The target is acyl-coenzyme A thioesterase 13.

Target sequence: MEWQMEEEEDQEVTLVSAAPEKVICEMKVEEQHANKTGTLHGGLTATLVDSISTMALLCSERGLPGVSVDMNITYMSPAKIGEEIVITAQILKQGRTLAFATVDLTNKATGKLIAQGRHTKHLGN

Starting antibody Fv, with VH and VL each numbered sequentially: VH: EVQLQESGAELVRPGTSVKMSCKAAGYNPSLLSIGWVKQRPGHGLEWIGDILPFAGKANYNEKFKGKATLTADTSSSTAYMQLSSLTSEDSALYYCARRNLLFYDYFDYWGQGTLVTVSA VL: DIVMTQSPASLSASVGETVTITCRASENIDDELTWYQQKQGKSPQLLVYNADNLREGVPSRFSGSGSGTQFSLKINSLQPEDFGSYYCQHSDLLHITFGTGTKLEIK

Structure prediction before any mutation:
Amino acid sequence: MEWQMEEEEDQEVTLVSAAPEKVICEMKVEEQHANKTGTLHGGLTATLVDSISTMALLCSERGLPGVSVDMNITYMSPAKIGEEIVITAQILKQGRTLAFATVDLTNKATGKLIAQGRHTKHLGN
Amino acid sequence: EVQLQESGAELVRPGTSVKMSCKAAGYNPSLLSIGWVKQRPGHGLEWIGDILPFAGKANYNEKFKGKATLTADTSSSTAYMQLSSLTSEDSALYYCARRNLLFYDYFDYWGQGTLVTVSA
Amino acid sequence: DIVMTQSPASLSASVGETVTITCRASENIDDELTWYQQKQGKSPQLLVYNADNLREGVPSRFSGSGSGTQFSLKINSLQPEDFGSYYCQHSDLLHITFGTGTKLEIK
Repeated sequence: MEWQMEEEEDQEVTLVSAAPEKVICEMKVEEQHANKTGTLHGGLTATLVDSISTMALLCSERGLPGVSVDMNITYMSPAKIGEEIVITAQILKQGRTLAFATVDLTNKATGKLIAQGRHTKHLGN
Repeated sequence: EVQLQESGAELVRPGTSVKMSCKAAGYNPSLLSIGWVKQRPGHGLEWIGDILPFAGKANYNEKFKGKATLTADTSSSTAYMQLSSLTSEDSALYYCARRNLLFYDYFDYWGQGTLVTVSA
Repeated sequence: DIVMTQSPASLSASVGETVTITCRASENIDDELTWYQQKQGKSPQLLVYNADNLREGVPSRFSGSGSGTQFSLKINSLQPEDFGSYYCQHSDLLHITFGTGTKLEIK
């Protein structure tokens, strides 16, 4: 599932590091990322979980993005406009046909967990 | 503002190679996919392939494997395409275009095109 | 491989008319279809993404529709600046396919 965003919103995600099976990005929450209450849209959080875990797969030796089988997201605290968040995707396991990933969104300044995703992808042949 | 600046027109001989560039400005290209598209008069648009700088990998249209080689230099925000063993069928306008794979599957910004003319 | 076929290949119409361009995919692509406009001598420009979402700044006389294998781009009340070529595109993370193209000429 892909949350639809204005093109300008996606230009503010910065890659911090990319390694096989681990990708770290950062983002500053701005007005275009926020819902009416001034906090990060839950739909954008879901898109980040989906997209950045997929980038971690693309960085792996096999480079297969797969298709989503299951995605679970726990929303724990808000991220307000003006705050920076760190998005850390890790591949927990990559078998022949399935990959299992986790994605943590944390407040950069405090380390507080904003949301955590689990993403299972089918890699195909 | 995102801008893609392509290298200038090329006049080349059959059997040689040519390398063209696409420089991204105004945005961090490490999260981008840079695609290359061929357009000959009367033939519409053909996708050649994409380079994924953050993964260090390229994906190719099967038709262009062996013809095109895609590379990138993330420090200069520049993508490159080399065409080898040129023939008159390679005479075309070549666009680079940006796709942000995090969020969508379409090209939101395009370069102005590099005209390649292969003289017989 | 997915093949994207547009019709008509060319079309002439007068200012003020409503025109419809179609794009057929060789297999189900859900809503993963994009429309581009290419004016003479210019680079392609995004019009519609995900079958029916207009890019910001595109006039509302443009609309996209369809899903699965059949898609349409409709231009209501055609204006002189609308002439050019139109391309549909399917894209996934690994592969991109352009449609065959439709040339729209204004009478």

All structures and changes in binding described here are predictions, and none has been measured.

Trial 1 makes the substitution VH Y104I in CDR-H3, where the tyrosine lies against target D10 and hydrogen-bonds to it. The change is predicted to be tolerated, and the starting design remains the template, the best design so far. Isoleucine finds no stable partner, the pose shifts, and VH L102 loses target I52 while VH F103 loses target V13 and L48. The contacts do not explain why these losses cost so little.

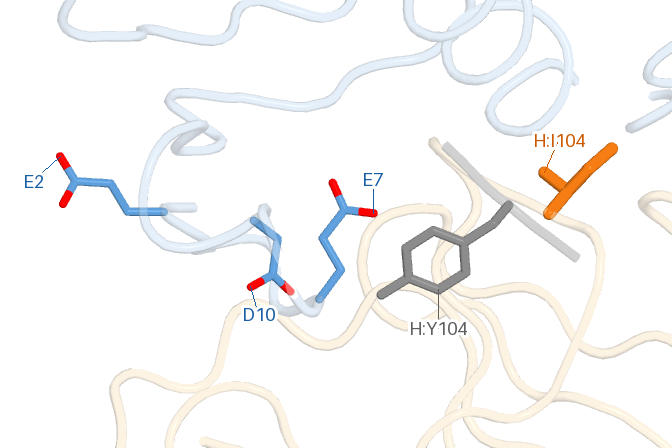
VH Y104I with target E2, E7 and D10; close-ups show the old side chain in gray, the new one in orange and target residues in blue. Throughout, dashed lines are the polar contacts of just the one model drawn; a bond that most other predictions lack is treated as absent in the text.

Trial 2 introduces VH S30T at a CDR-H1 serine that grazes target L15. Predicted binding is essentially unchanged, so serine stays. Threonine rests more firmly on target L15, but its extra methyl group apparently adds too little to matter.

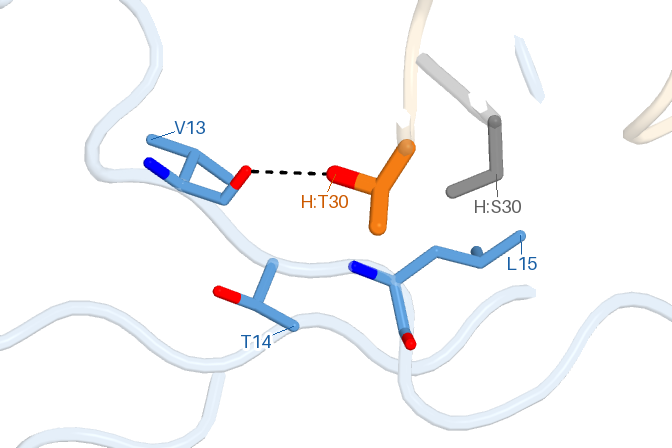
VH S30T with target V13, T14 and L15.

Trial 3 tests VH D108T in CDR-H3. The aspartate lies against target E7, close to the negative charges of both that residue and target D10. This substitution is expected to enhance affinity and enters the template. Threonine only brushes target D10, so the benefit probably comes from relieving charge repulsion beside an acidic loop.

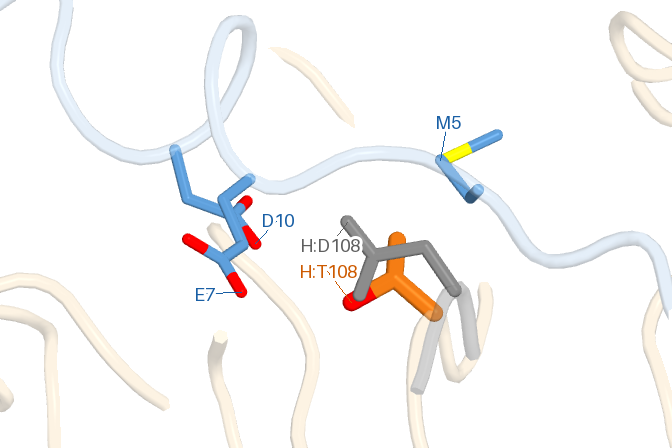
VH D108T with target M5, E7 and D10.

In trial 4, VH L32S replaces a CDR-H1 leucine that has no persistent contact with the target. The modelled interface improves, and the substitution is carried forward. Serine makes only glancing contact with target D10, but VH L31 and VL L93 both gain packing against target M55. The smaller residue may act indirectly, letting these side chains settle onto the target helix.

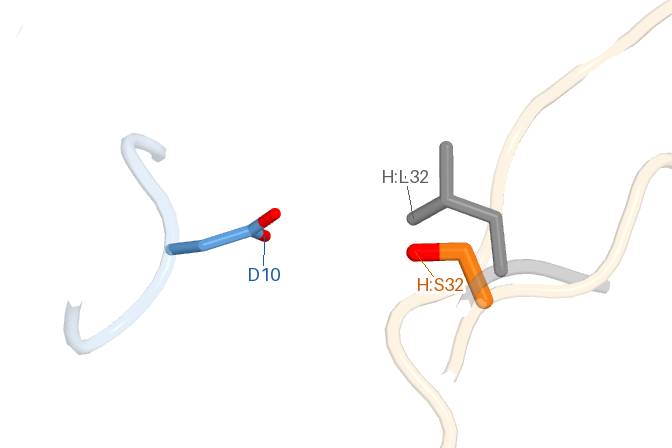
VH L32S with target D10.

Trial 5 makes VH S30G, removing a side chain that now skims target D10, V13 and L15. No appreciable change in affinity is expected, and the template is kept. Glycine retains a faint contact with target L15, and VH L102 gains packing against target I52. The serine hydroxyl thus seems dispensable.

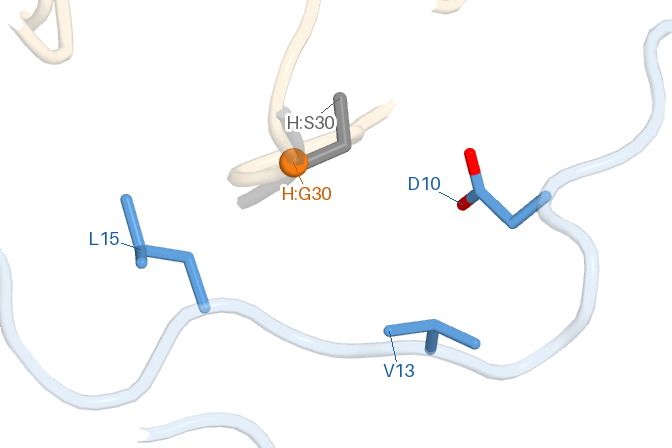
VH S30G with target D10, V13 and L15.

Trial 6 combines VH P29K in CDR-H1 with VL L93Y in CDR-L3. The proline shares a backbone-to-backbone hydrogen bond with target L15, and the leucine rests on target M55 and P65. The pair is predicted to strengthen binding, and both substitutions join the template. Lysine preserves the backbone bond, while tyrosine spreads across target T54, M55, L58 and P65; a salt bridge from VH R98 to target D10 is lost. Broader coverage of the helix by the aromatic ring is a plausible cause, although neither substitution is tested alone.

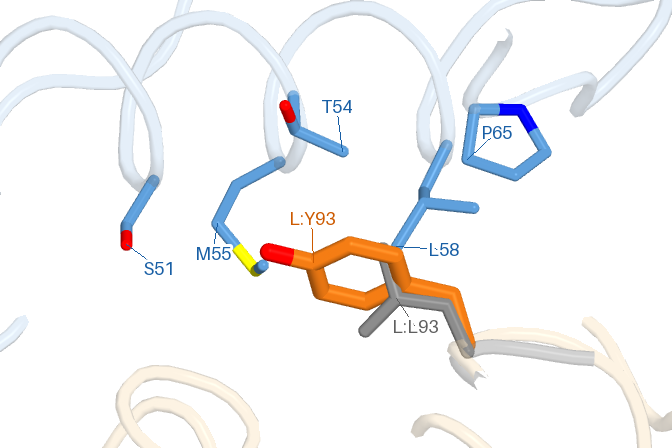
VL L93Y with target S51, T54, M55, L58 and P65.

Trial 7 pairs VL Y49K, at a framework tyrosine in light contact with target E7, with VL L94F, at a CDR-L3 leucine lying against target P65. This variant is predicted to bind worse and is set aside. Lysine forms a salt bridge with target E7 and phenylalanine reaches target L58, L64 and P65, but VH L52 loses its contact with target L58. The added contacts do not explain the result, and the cost cannot be assigned to either substitution.

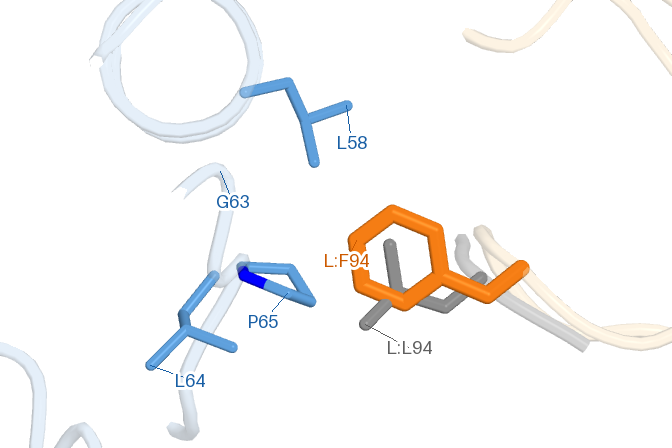
VL L94F with target L58, G63, L64 and P65.

Trial 8 introduces VH S30V and VH R99K. The serine grazes target L15, whereas the CDR-H3 arginine has no lasting target contact. The modelled interface deteriorates sharply, and neither change is kept. Neither new side chain engages the target, the pose shifts, and VH K57 comes to rest on target C59. The contacts offer no clear cause, though either substitution might alter the shape of its loop.

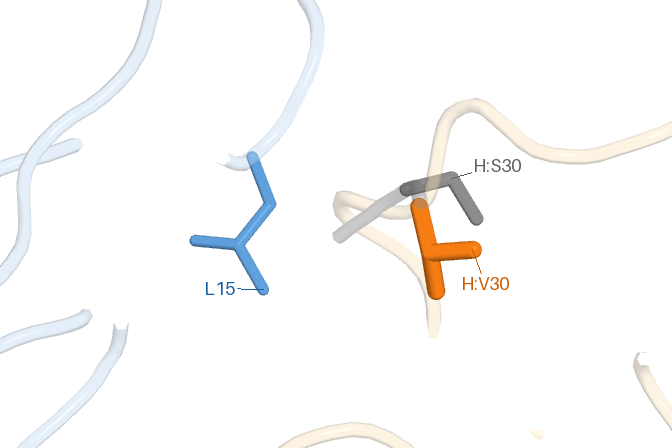
VH S30V with target L15.

Trial 9 tests VH K29F, at the residue whose backbone hydrogen-bonds to that of target L15. The substitution is expected to reduce affinity, so lysine is retained. Phenylalanine makes no stable contact, and the backbone bond disappears as the pose shifts. VH G26 and Y27 now engage target Q11, and VH N28 bonds to the backbone of target V13. Meanwhile VH L31 loses target C25, and VH L101 and VL Y93 lose target M55. Since proline and lysine both support the backbone bond, the bulky ring may be repositioning the loop at the expense of that bond and of hydrophobic packing.

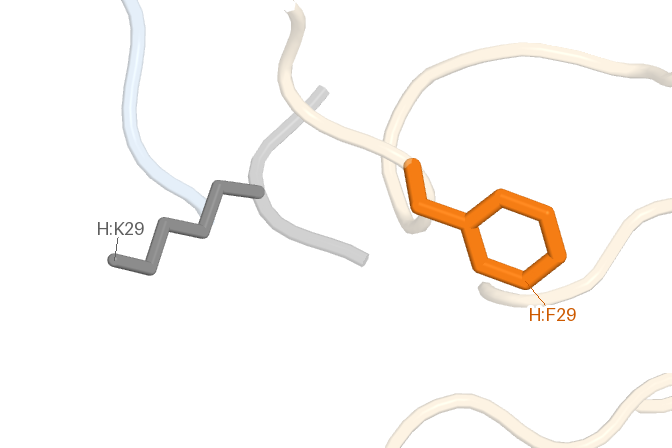
VH K29F, with the old binder laid onto the new pose and no target residue near enough to draw.

Trial 10 alters CDR-H2 with VH L52I and VH K57R. The leucine contacts target L58, and the lysine hydrogen-bonds to the backbone of target S60 and E61. Together the changes are predicted to be neutral, leaving the template as it is. Isoleucine loses touch with the target, while arginine keeps the backbone bonds and adds another to target L58. The loss and gain may cancel, or both may be minor.

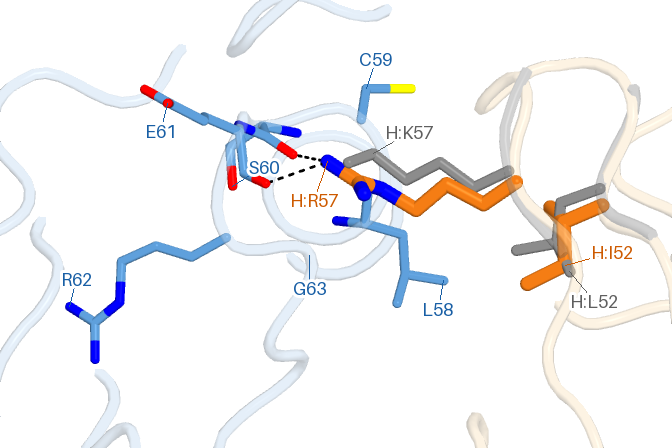
VH K57R and VH L52I with the target segment from L58 to G63.

Trial 11 brings together VH S30R, VH F103T and VL Y93T. In the template, the serine brushes target L15, the CDR-H3 phenylalanine lies on target Q11, and the tyrosine covers target T54, M55, L58 and P65. The combination is predicted to be severely damaging and is dropped. Arginine reaches target Q11, but VH T103 has no stable partner and VL T93 keeps only target L58 and P65. In the shifted pose, VH L31 gains target V13 and VH L102 loses target S51. Trading aromatic rings for small side chains probably sacrifices packing, although the arginine could also contribute.

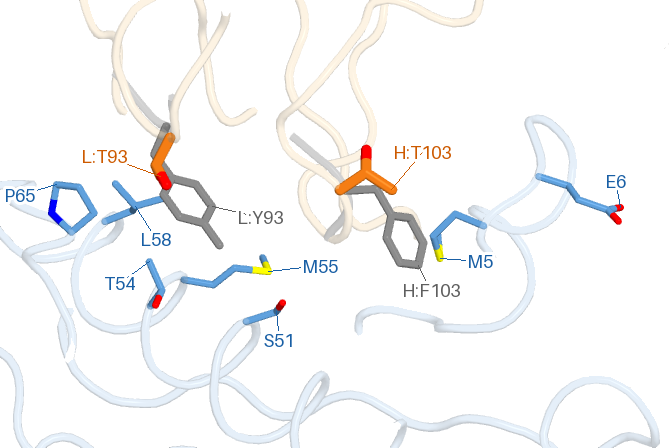
VL Y93T and VH F103T with target M5, E6, S51, T54, M55, L58 and P65.

Trial 12 couples VH R99L, at an arginine without steady target contact, to VL Y93W, at the tyrosine spanning the target helix and target P65. Binding is predicted to weaken greatly, and the template stands. Leucine just reaches target E8, while tryptophan keeps the tyrosine's partners and adds target S51. The pose moves, again with VH L102 losing target S51 and VH L31 gaining target V13. The larger ring may crowd CDR-H3. Alternatively, VH R99 may support that loop, since both variants that replace it fare badly.

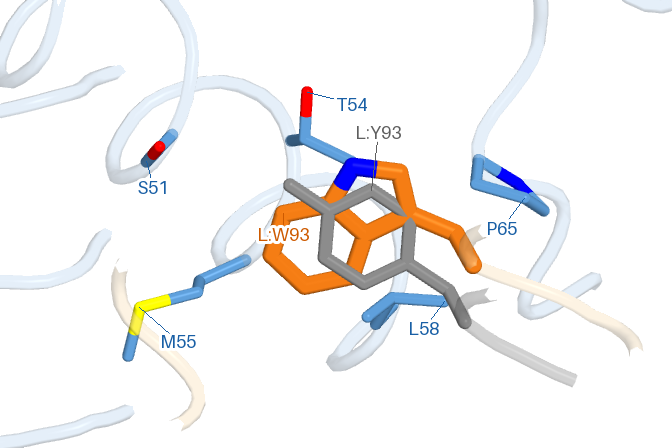
VL Y93W with target S51, T54, M55, L58 and P65.

Trial 13 makes the adjacent substitutions VL Y93H and VL L94Y. Both template residues contact target P65, and the tyrosine also covers target T54, M55 and L58. The variant is predicted to bind far worse and is not adopted. Histidine retains only target P65, the new tyrosine lies on target L64 and P65, and VH L31 gains target V13 as the pose shifts. A smaller, more polar ring probably suits the largely hydrophobic helix face poorly. An aromatic residue at VL 94, also present in trial 7, may share the blame.

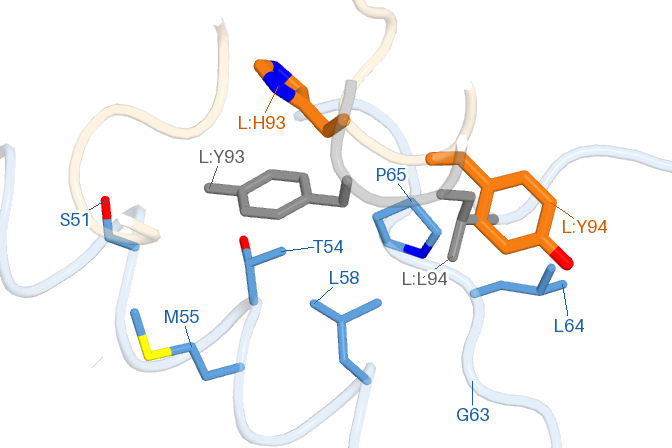
VL Y93H and VL L94Y with target residues including T54, M55, L58, L64 and P65.

Trial 14 tests VH T108S, where the threonine lightly touches target E8 and E9. The substitution is predicted to be tolerated without benefit, so threonine remains. Serine grazes target Q4, and VL E56 gains contact with target M5. The similar behavior of these small neutral residues supports the inference that charge removal is what matters in trial 3.

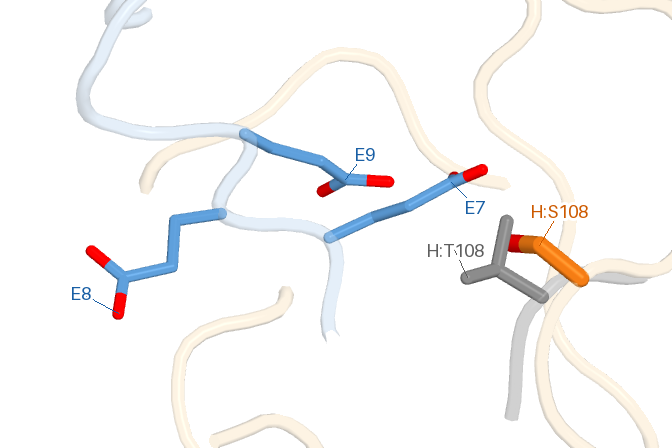
VH T108S with target E7, E8 and E9.

Trial 15 combines VH L31F and VH S33A in CDR-H1 with VL S91G in CDR-L3. The leucine sits against target L15, C25 and M55, while neither serine has a stable target contact. The set is predicted to be advantageous and becomes the template. Phenylalanine keeps the leucine's partners and adds target V23 and I52, whereas alanine and glycine make no lasting contact. The pose shifts, and VH F54 takes over from VH L52 against target L58. The ring plausibly fills the hydrophobic space between the target's strands and helix more fully, but its effect is not separated from those of the other substitutions.

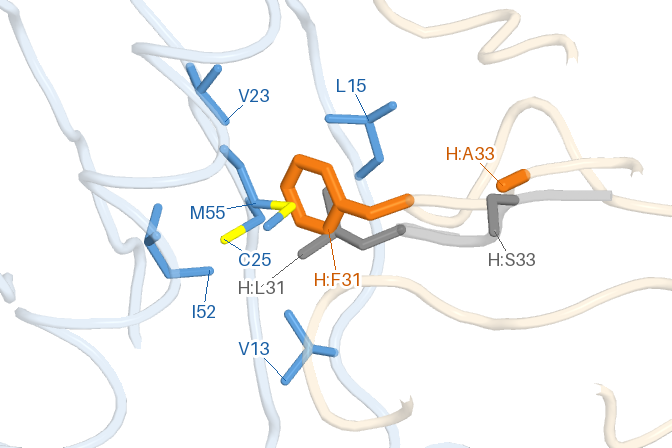
VH L31F and VH S33A with target V13, L15, V23, C25, I52 and M55.

The best design overall is that of trial 15, carrying VH P29K, L31F, L32S, S33A and D108T, together with VL S91G and L93Y. It is predicted to bind far better than the starting Fv, and its interface is modelled with confidence.

Final sequence: VH: EVQLQESGAELVRPGTSVKMSCKAAGYNKSFSAIGWVKQRPGHGLEWIGDILPFAGKANYNEKFKGKATLTADTSSSTAYMQLSSLTSEDSALYYCARRNLLFYDYFTYWGQGTLVTVSA VL: DIVMTQSPASLSASVGETVTITCRASENIDDELTWYQQKQGKSPQLLVYNADNLREGVPSRFSGSGSGTQFSLKINSLQPEDFGSYYCQHGDYLHITFGTGTKLEIK

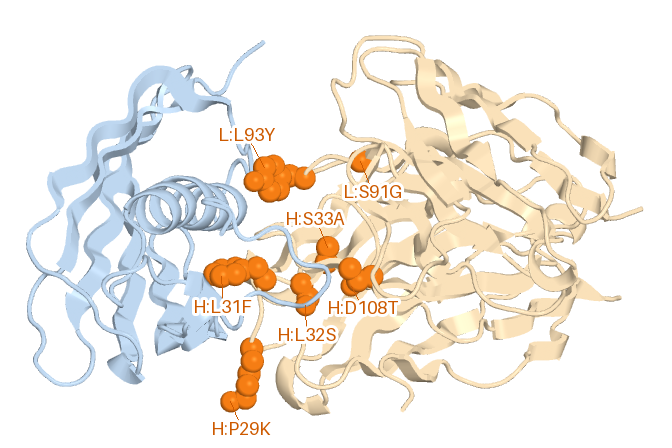
The whole final complex, with the target in pale blue, the binder in pale orange and side chains that differ from the start as orange spheres.

The predictions favor a binder that covers the target's hydrophobic helix face and the neighboring strands with well-fitted nonpolar and aromatic side chains. Phenylalanine at VH 31 bridges target L15, V23 and C25 to target I52 and M55, and tyrosine at VL 93 spans target T54, M55, L58 and P65, although each arrives with other substitutions. VH F54, A55, L101 and L102 complete the packing along the helix, and VL L94 rests on target P65. Hydrogen bonds to the target backbone flank this patch. Proline or lysine at VH 29 preserves the bond to target L15, and a long donor side chain at VH 57, lysine or arginine, reaches target S60 and E61.

Beside the target's acidic loop, the predictions favor a small neutral residue at VH 108. VL R55 forms a salt bridge with target E8, and VH N100, F103 and Y104 lie against target D10, Q11 and E9, respectively. Serine is preferred to leucine at VH 32, while VH 30 accepts serine, threonine or glycine. The predictions argue against a negative charge at VH 108 and phenylalanine at VH 29. Less certainly, because the evidence comes from combined substitutions, they also disfavor replacing VH R99, VH F103 or VL Y93, or placing an aromatic ring at VL 94.